# Antibody variants against an SCP-2 sterol transfer family protein

A tyrosine on a helix sits at the centre of this site, touched by all three heavy-chain loops of an antibody Fv. It belongs to the target, an SCP-2 sterol transfer family protein from Fictibacillus. Nothing here is measured: every structure and outcome is a computed prediction.

Target: MNWDQWVNDIQKTEFLRPLVGNEAAKVSTEGKTICFTFTNTITGKERSILLSGHDEELRLVCTGECTLSTLIKKGKLSFTGTYREQLKLDSLLYLARSEQSRPKEMV

Starting design: VH: QVQLVQSGAEVKKPGASVKVSCKAFGYDIETNPIHWVRQAPGQGLEWVGWILPFIGHTRYAQKFQGRVTMTRDTSISTAYMELSRLRSDDTAVYYCAREGGIPRGPYFDYWGQGTMVTVSS VL: DIQMTQSPSSVSASVGDRVTIACQASQSVGIRLNWYQQRPGKAPQLLIYKASTLQSGVPSRFSGSGSGTDFTLTINSLQPEDFATYYCQQTYSLPYTFGGGTKLEIK

Predicted starting complex, target first:
């Protein structure tokens, strides 16, 4: 999977906006880990959430083919966020895959 | 053992509203989309819309846009569908259905038992 | 809206028979095609998703095939419990439309 392209796509579409409220969000990758970094735009405080696992399982979650909750329960992925942050990310990945983002027929 | 249990049958007059509930058992309702599908007597199945229960985001079929509202109360593991300005052709069994997560859908792996809504003068 | 056409609308068959049910989409839906079984007075039950994948617990006498616009559900060696109505459903684009149904009756 082209992780640089995926990160760019996620950052451009503001798919993380419902997750962050008044925080700025950044996504980066290193090895088998995806890092979601949130910065409070008022205080400047940072926090990070890490999603780690093998490339195939990371691909399945990030393309919306499997739920994050299920792969965590099966021990296939690790996630350092809270359970509610996990559910938010799952919902956003679902919307990113949603057909409502699909281009309509050209005029 | 996943189960979706719906509220009981309703009889309504034209112009009224109905709110159908769908309570989830055996899983966390926040983990999967909930879809609503209806079936008029002797007819086929018609998709009404879906809700993502955790964040409350919804999408509706165009023909129901403006008349349907899907909500949830995750503290009691329950999704709702409200249909307003009822007409006689809204008479149908209304189903809730869970979208599968491994792999993701859309496909509806568990269904409620259905709620008959009858609209008559 | 994508129109789904099922044929035949009904079929009479005997226990042990092989039955095929066709479903045609008005435009390509790729493999985003599901099959459901509905017994009288009951909710639908998922048989097959993504054209050919059997849902857990569904007997192997059921199979699905096709892609694009033309899809087939096959039931090998019919059993008494298979007499029901069968629906196809596309999930390529909103609204997720169903076929008109095929009623399978005992001969």
């Amino acid at each position: 999977m082209n992780w640089d392209q995926w990160v760019n796509d996620i950052q451009k579409t503001e798919f993380l906006r419902p997750l962050v409220g008044n925080e700025a969000a950044k996504v980066s990758t290193e090895g088998k880990t995806i890092c979601f970094t949130f910065t409070n735009t008022i205080t400047g405080k940072e926090r990070s959430i890490l999603l780690s696992g093998h490339d195939e399982e990371l691909r399945l979650v990030c393309t919306g083919e499997c739920t994050l909750s299920t792969l965590i329960k099966k021990g296939k992925l690790s996630f350092t966020g809270t359970y509610r942050e996990q559910l938010k990310l799952d919902s956003l990945l679902y919307l990113a895959r949603s057909e409502q983002s699909r281009p309509k027929e050209m005029v | 053992q996943v189960q979706l249990v719906q509220s009981g049958a309703e009889v309504k007059k034209p112009g009224a509203s109905v709110k159908v509930s769908c309570k989830a058992f055996g899983y966390d309702i926040e983990t999967n989309p909930i879809h609503w599908v209806r079936q008029a007597p002797g007819q086929g199945l018609e998709w009404v819309g879906w809700i993502l229960p955790f964040i409350g985001h919804t999408r509706y079929a165009q023909k129901f846009q403006g008349r349907v509202t899907m909500t949830r109360d995750t503290s009691i593991s329950t999704a709702y569908m409200e249909l307003s300005r009822l007409r006689s052709d809204d008479t149908a069994v209304y189903y809730c259905a869970r979208e599968g997560g491994i792999p993701r859908g859309p496909y509806f792996d568990y269904w409620g038992q259905g709620t008959m809504v009858t609209v008559s003068s | 809206d994508i129109q789904m056409t099922q044929s035949p609308s009904s079929v009479s068959a005997s226990v042990g028979d092989r039955v095929t049910i066709a479903c045609q989409a008005s435009q390509s839906v790729g493999i985003r095609l599901n099959w459901y079984q509905q017994r009288p007075g009951k909710a639908p039950q998922l048989l097959i998703y993504k054209a050919s994948t059997l849902q857990s617990g569904v007997p192997s006498r059921f199979s699905g095939s096709g892609s694009g616009t033309d899809f087939t559900l096959t039931i090998n060696s019919l059993q008494p419990e298979d007499f029901a109505t069968y629906y196809c459903q596309q999930t390529y684009s909103l609204p997720y439309t169903f076929g008109g149904g095929t009623k399978l009756e005992i001969k």

Numbering runs sequentially along each chain. Binder residues are marked VH or VL, and unmarked residues are the target's.

At the start, that tyrosine, Y94, meets VH P33, VH W50, VH L52, VH E99 and VH R104. In CDR-H1, VH D28 hydrogen-bonds to Y83 and VH E30 forms a salt bridge with R84.

## VL Y96N

Problem: Were the binder to carry VL Y96N, how would it fare relative to the starting design?

Solution: Likely on par, so the start is kept. The CDR-L3 tyrosine has no lasting target contact, and asparagine only grazes R102. Neither appears to contribute much.

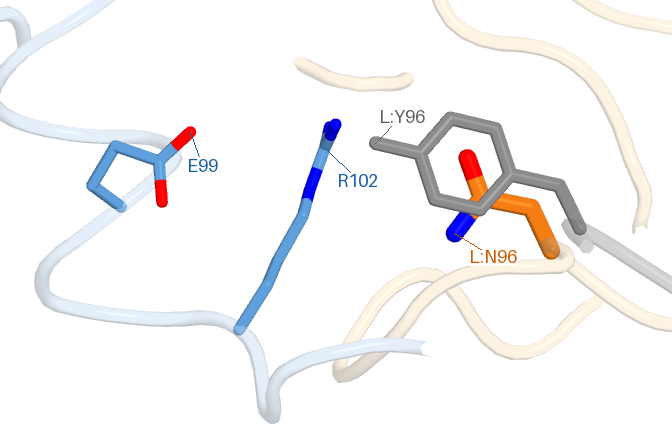
VL Y96N near target E99 and R102, with the old side chain gray, the new one orange and target residues blue. In every panel, a dashed line is a polar contact in that particular model; only those that persist from model to model count as bonds in the text.

## VH P33L + VH R104H

Problem: Does VH P33L + VH R104H retain, exceed or fall short of the starting design's predicted binding?

Solution: It falls far short, with no reliable pose. In the start, the CDR-H1 proline rests on Y94, while the CDR-H3 arginine lies along Y94 and the G64 to T67 loop and pairs with D90. Histidine is shorter and mostly neutral, and leucine may crowd Y94, so either could be responsible.

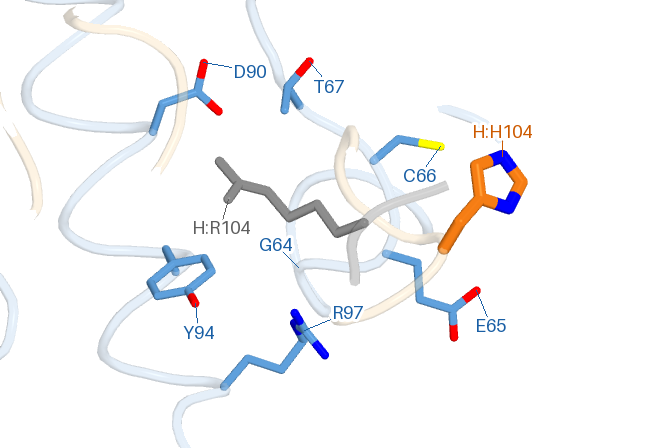
VH R104H laid onto the earlier pose, near target G64 to T67, D90 and Y94.

## VH T31D + VH F54H

Problem: Which way, if any, does predicted binding move with VH T31D + VH F54H?

Solution: Sharply downward, and the binder cannot be placed with confidence. The CDR-H1 threonine only brushes Y83 and L87, whereas the CDR-H2 phenylalanine lies against R84, L87 and K88. A polar histidine may cover their hydrocarbon portions poorly, though the added aspartate could also contribute.

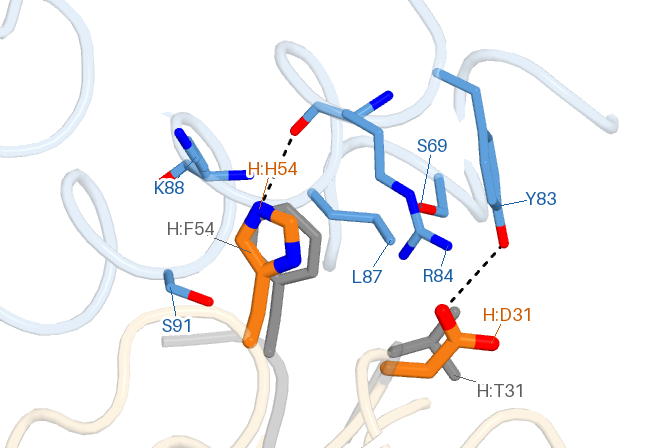
VH T31D + VH F54H near target Y83, R84, L87 and K88.

## VH G101D

Problem: Would VH G101D be preferred over the starting design for engaging the target?

Solution: Yes, it is predicted to bind better and becomes the best design so far. The CDR-H3 glycine hardly reaches T67, while aspartate rests against it, and VH T31 now settles on L87. A side chain may add contact surface and restrain a flexible loop. No salt bridge appears to explain the gain.

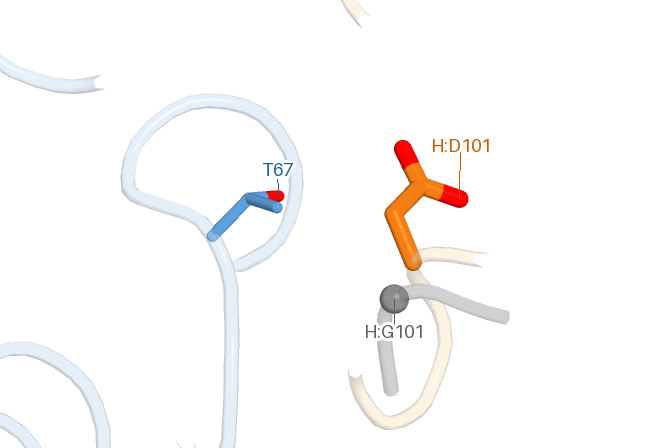
VH G101D beside target T67.

## VH F54E

Problem: True or false: VH F54E is predicted to bind less tightly than the best design so far.

Solution: True, by a wide margin, and no dependable pose emerges. Glutamate might seem a match for R84 and K88, but the phenylalanine it replaces packs against both and against L87. Arginine and lysine have long hydrocarbon stems, and this patch seems to favor nonpolar cover over an opposite charge.

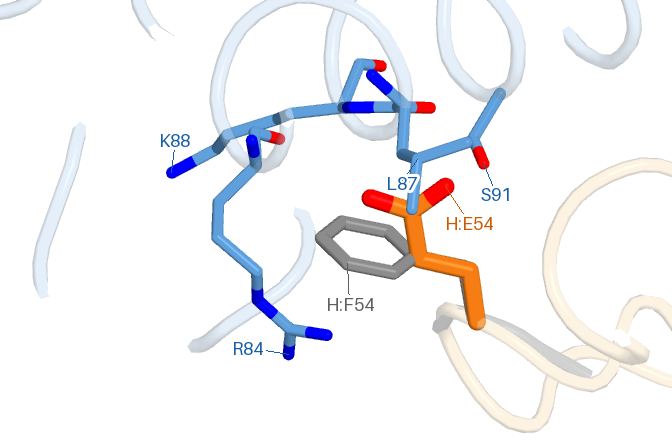
VH F54E laid onto the earlier pose, near target R84, L87, K88 and S91.

## VH R104S + VL I31S

Problem: Would ordering VH R104S + VL I31S give me a better binder than I have now?

Solution: Yes, by prediction, and both changes carry forward. The arginine's contacts with E65, T67, D90 and Y94 give way to serine's hydrogen bonds with the G64 backbone. In CDR-L1, a faint touch on E105 and M106 disappears.

The pose shifts: VH P103 meets G64, VH I102 moves from T70 to E65, VH R59 reaches R102, and VH D101 eases off T67. A new fit along the target loop may outweigh the lost salt bridge, but this pair alone cannot assign credit.

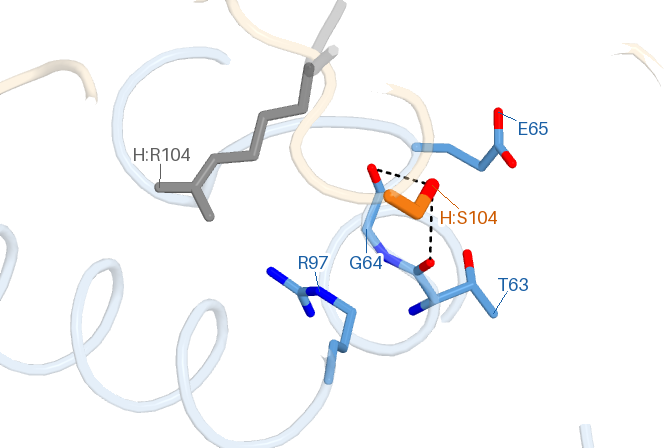
VH R104S with the old binder laid onto the new pose, near target T63, G64, E65 and R97.

## VH R59K + VH D101R

Problem: With VH R59K + VH D101R, how would the binder fare against the best design so far?

Solution: Likely far worse. In CDR-H2, lysine trades an arginine's closeness to the like-charged R102 for a salt bridge with target E99. The new CDR-H3 arginine reaches T67 and Y94, where aspartate only skims the target. Both look attractive, yet the pose moves, VH P103 loses G64, T67 and Y94, and VL R32 nears the positive R97. Those costs may dominate.

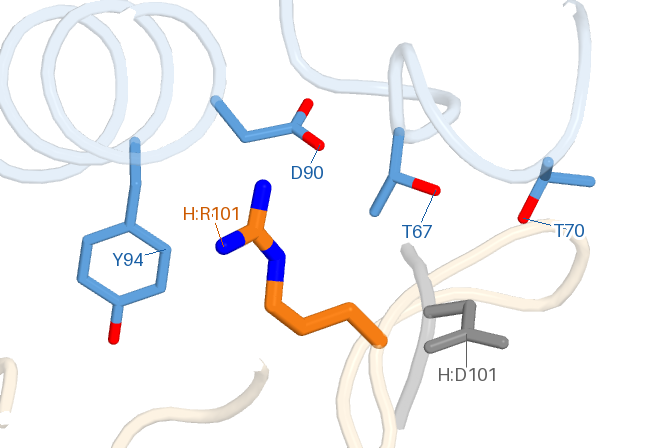
VH D101R near target T67, T70, D90 and Y94.

## VH I55N + VH P103N

Problem: Does VH I55N + VH P103N retain, exceed or fall short of the predicted binding of the best design so far?

Solution: It falls far short, and its placement is uncertain. The CDR-H2 isoleucine contacts L19, S91 and L95, and the CDR-H3 proline fits against G64, T67 and Y94. Asparagines make both surfaces polar and may loosen CDR-H3, though their separate effects are unknown.

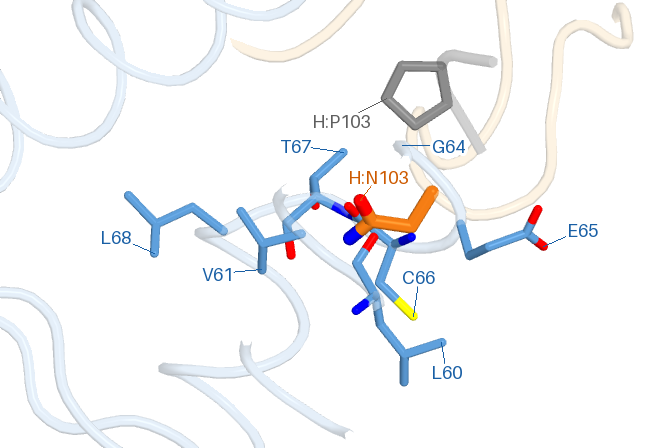
VH P103N laid onto the earlier pose, near target G64, E65, C66 and T67.

## VH S104R

Problem: For VH S104R, what is the direction of any change in predicted binding?

Solution: Downward, so serine stays. Arginine gives up the G64 hydrogen bonds to lie on T67 and Y94, near the like-charged R97. VH I102 leaves E65, and VH P103 leaves G64 and T67. With its present neighbours, serine seems to seat CDR-H3 better.

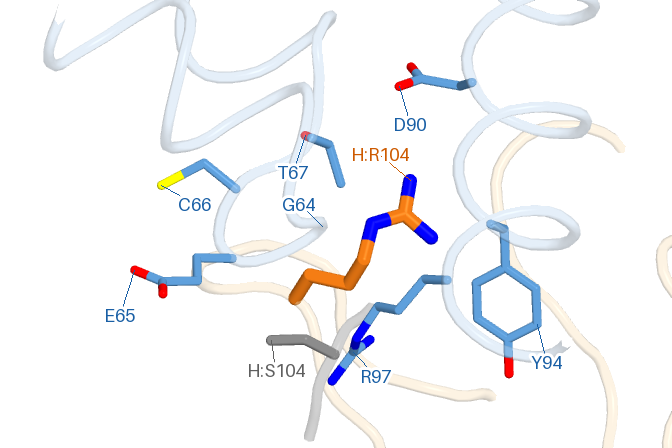
VH S104R with the old binder laid onto the new pose, near target G64, T67, Y94 and R97.

## VH W50V + VH P103R

Problem: Would VH W50V + VH P103R be preferred over the best design so far?

Solution: No, its predicted binding is far worse, with no convincing pose. The CDR-H2 tryptophan covers Y94 and L95, an area that valine is probably too small to span. Meanwhile a long, charged arginine replaces the compact proline beside G64, T67 and Y94. Either could disrupt packing around the central tyrosine.

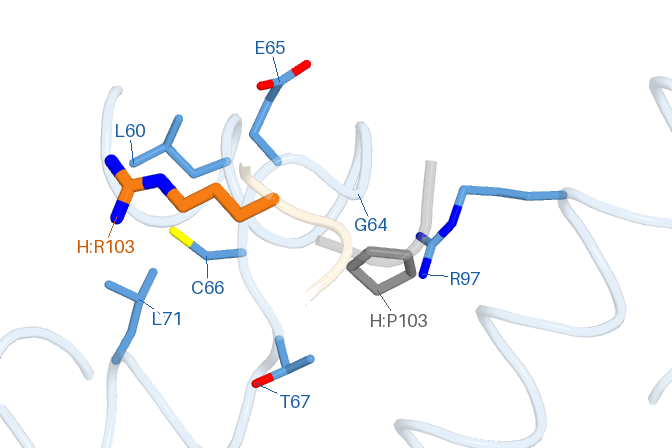
VH P103R laid onto the earlier pose, near target G64 to T67 and R97.

## VH L52W

Problem: True or false: VH L52W is expected to bind less tightly than the best design so far.

Solution: True, much less tightly in the model. The CDR-H2 leucine sits on Y94 and L95. Tryptophan instead meets D90, S91 and Y94, and the pose shifts. The larger ring probably displaces the binder, so hydrophobicity alone does not seem enough here.

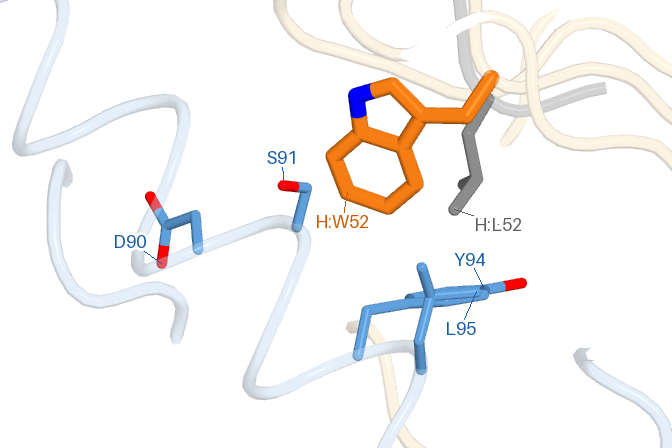
VH L52W near target D90, S91, Y94 and L95.

## VH T31A + VH D101T

Problem: Would ordering VH T31A + VH D101T get me a better binder?

Solution: No, the prediction is a worse one. Alanine keeps only a light touch where VH T31 packs against L87, while the new CDR-H3 threonine sits more closely on T67 than aspartate does. The binder shifts, VH I102 slides from E65 to T70, and VH R59 leaves R102. Contact with T67 evidently does not guarantee a gain.

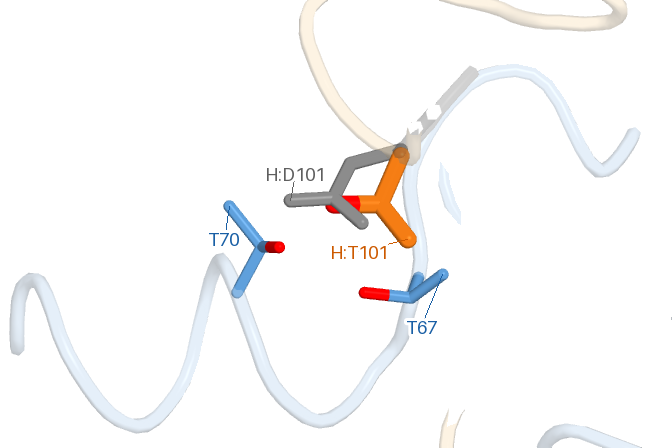
VH D101T near target T67 and T70.

## VH L52R + VH R59Y

Problem: Were the binder to carry VH L52R + VH R59Y, how would it compare with the best design so far?

Solution: Likely far worse, and no trustworthy pose is found. Tyrosine removes a positive charge beside R102, but arginine introduces one where leucine lies on Y94 and L95. Burying that charge is a plausible cost, although the two changes are not separated.

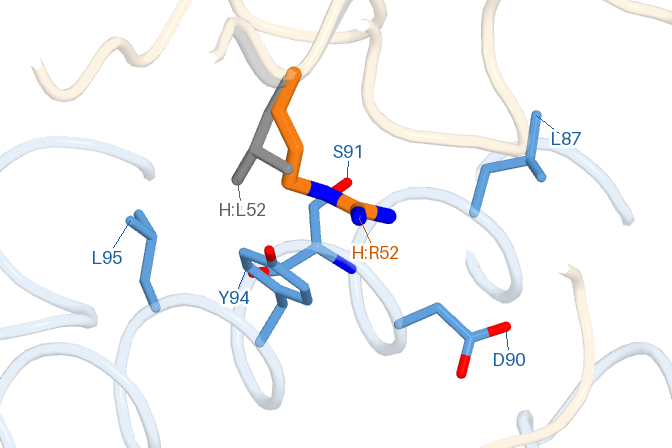
VH L52R laid onto the earlier pose, near target D90, S91, Y94 and L95.

## VH T31V + VH I102Y

Problem: Does VH T31V + VH I102Y match, exceed or fall short of the best design so far?

Solution: Its predicted binding falls far short. Valine weakens the threonine's contact with L87. In CDR-H3, tyrosine exchanges isoleucine's E65 contact for C66, T70 and a hydrogen bond to K74. Elsewhere, VH S104 loses its packing and side-chain hydrogen bond at G64, and VH R59 no longer rests on R102. These losses may outweigh the new contacts.

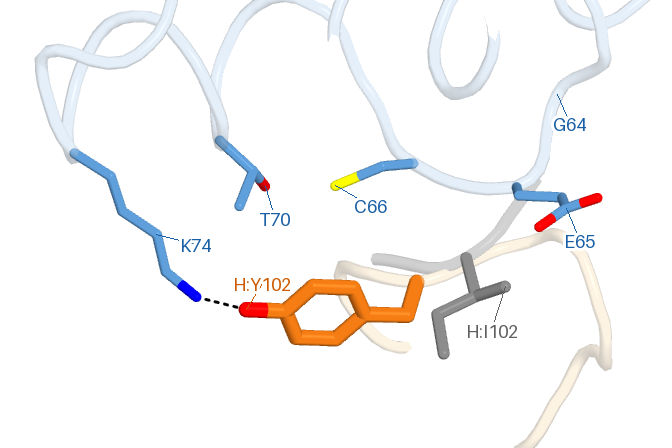
VH I102Y near target E65, C66, T70 and K74.

## VH F54Q + VH E99M

Problem: In which direction, if any, does VH F54Q + VH E99M move predicted binding?

Solution: Steeply downward, leaving the pose unresolved. Glutamine removes the ring that covers R84, L87 and K88, and methionine cannot reproduce the hydrogen bond from VH E99 in CDR-H3 to Y94. The result fits the other replacements of VH F54, though both changes may matter.

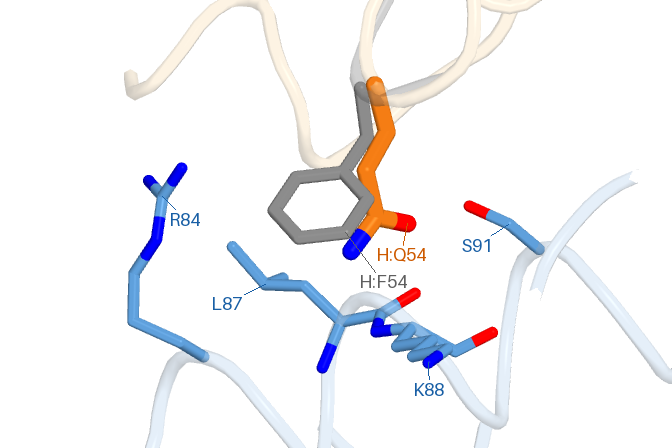
VH F54Q laid onto the earlier pose, near target R84, L87, K88 and S91.

## VH S104R + VH G105H

Problem: Would VH S104R + VH G105H be preferred over the best design so far?

Solution: Yes, it is predicted to bind better, and both changes are kept. Arginine now retains serine's backbone hydrogen bond to G64 and adds a salt bridge with E65, although VH I55 loses L19 and VH R59 stops packing against R102. Histidine only grazes E65, where glycine has no stable contact.

Because VH S104R alone fares worse, the histidine makes the difference. Its slight contact does not explain why, but it may reshape CDR-H3 so that arginine faces E65.

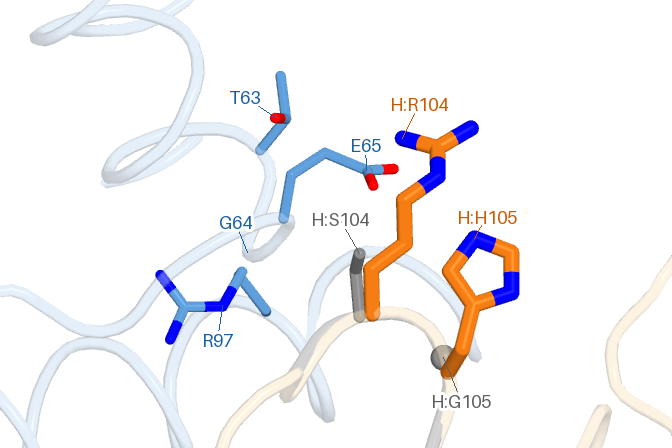
VH S104R + VH G105H near target T63, G64, E65 and R97.

## What this target wants from a binder

The best design overall carries VH G101D + VH G105H + VL I31S, with VH R104 as in the start. Its predicted binding is far better than the starting design's, and its modelled interface is moderately confident.

Final design: VH: QVQLVQSGAEVKKPGASVKVSCKAFGYDIETNPIHWVRQAPGQGLEWVGWILPFIGHTRYAQKFQGRVTMTRDTSISTAYMELSRLRSDDTAVYYCAREGDIPRHPYFDYWGQGTMVTVSS VL: DIQMTQSPSSVSASVGDRVTIACQASQSVGSRLNWYQQRPGKAPQLLIYKASTLQSGVPSRFSGSGSGTDFTLTINSLQPEDFATYYCQQTYSLPYTFGGGTKLEIK

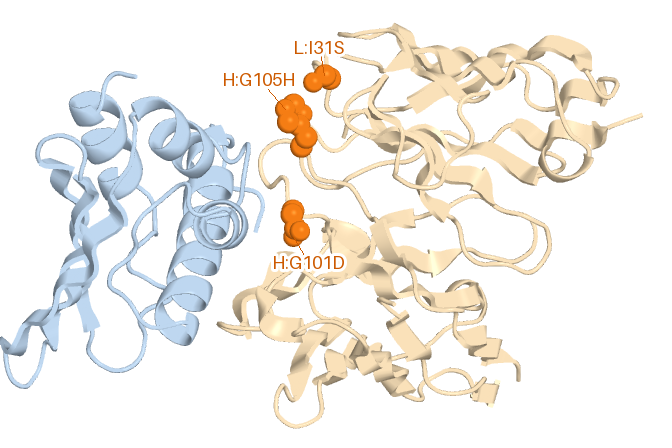
The whole final complex, with the target pale blue, the binder pale orange and side chains that differ from the start as orange spheres.

The predictions favor a close fit around Y94, supplied by VH P33, VH W50, VH L52 and VH P103, with a hydrogen bond from VH E99. They favor phenylalanine at VH 54 over R84, L87 and K88, with VH T31, VH I55 and VH H57 extending the cover along the helix. Polar pairs flank this core: VH D28 with Y83, VH E30 with R84, and VH R59 with target E99.

At the target loop, they favor aspartate at VH 101 and a backbone hydrogen bond from VH 104 to G64. Serine suits VH 104 when glycine follows it, while arginine followed by histidine does better still and pairs with E65.

They disfavor polar or charged replacements for VH F54, extra bulk at VH 52, and changes that pull VH P103 off the target. Warnings against charge at VH 52 or replacing VH P33, VH W50, VH I55, VH E99 or VH P103 are less certain, since they rest on paired changes.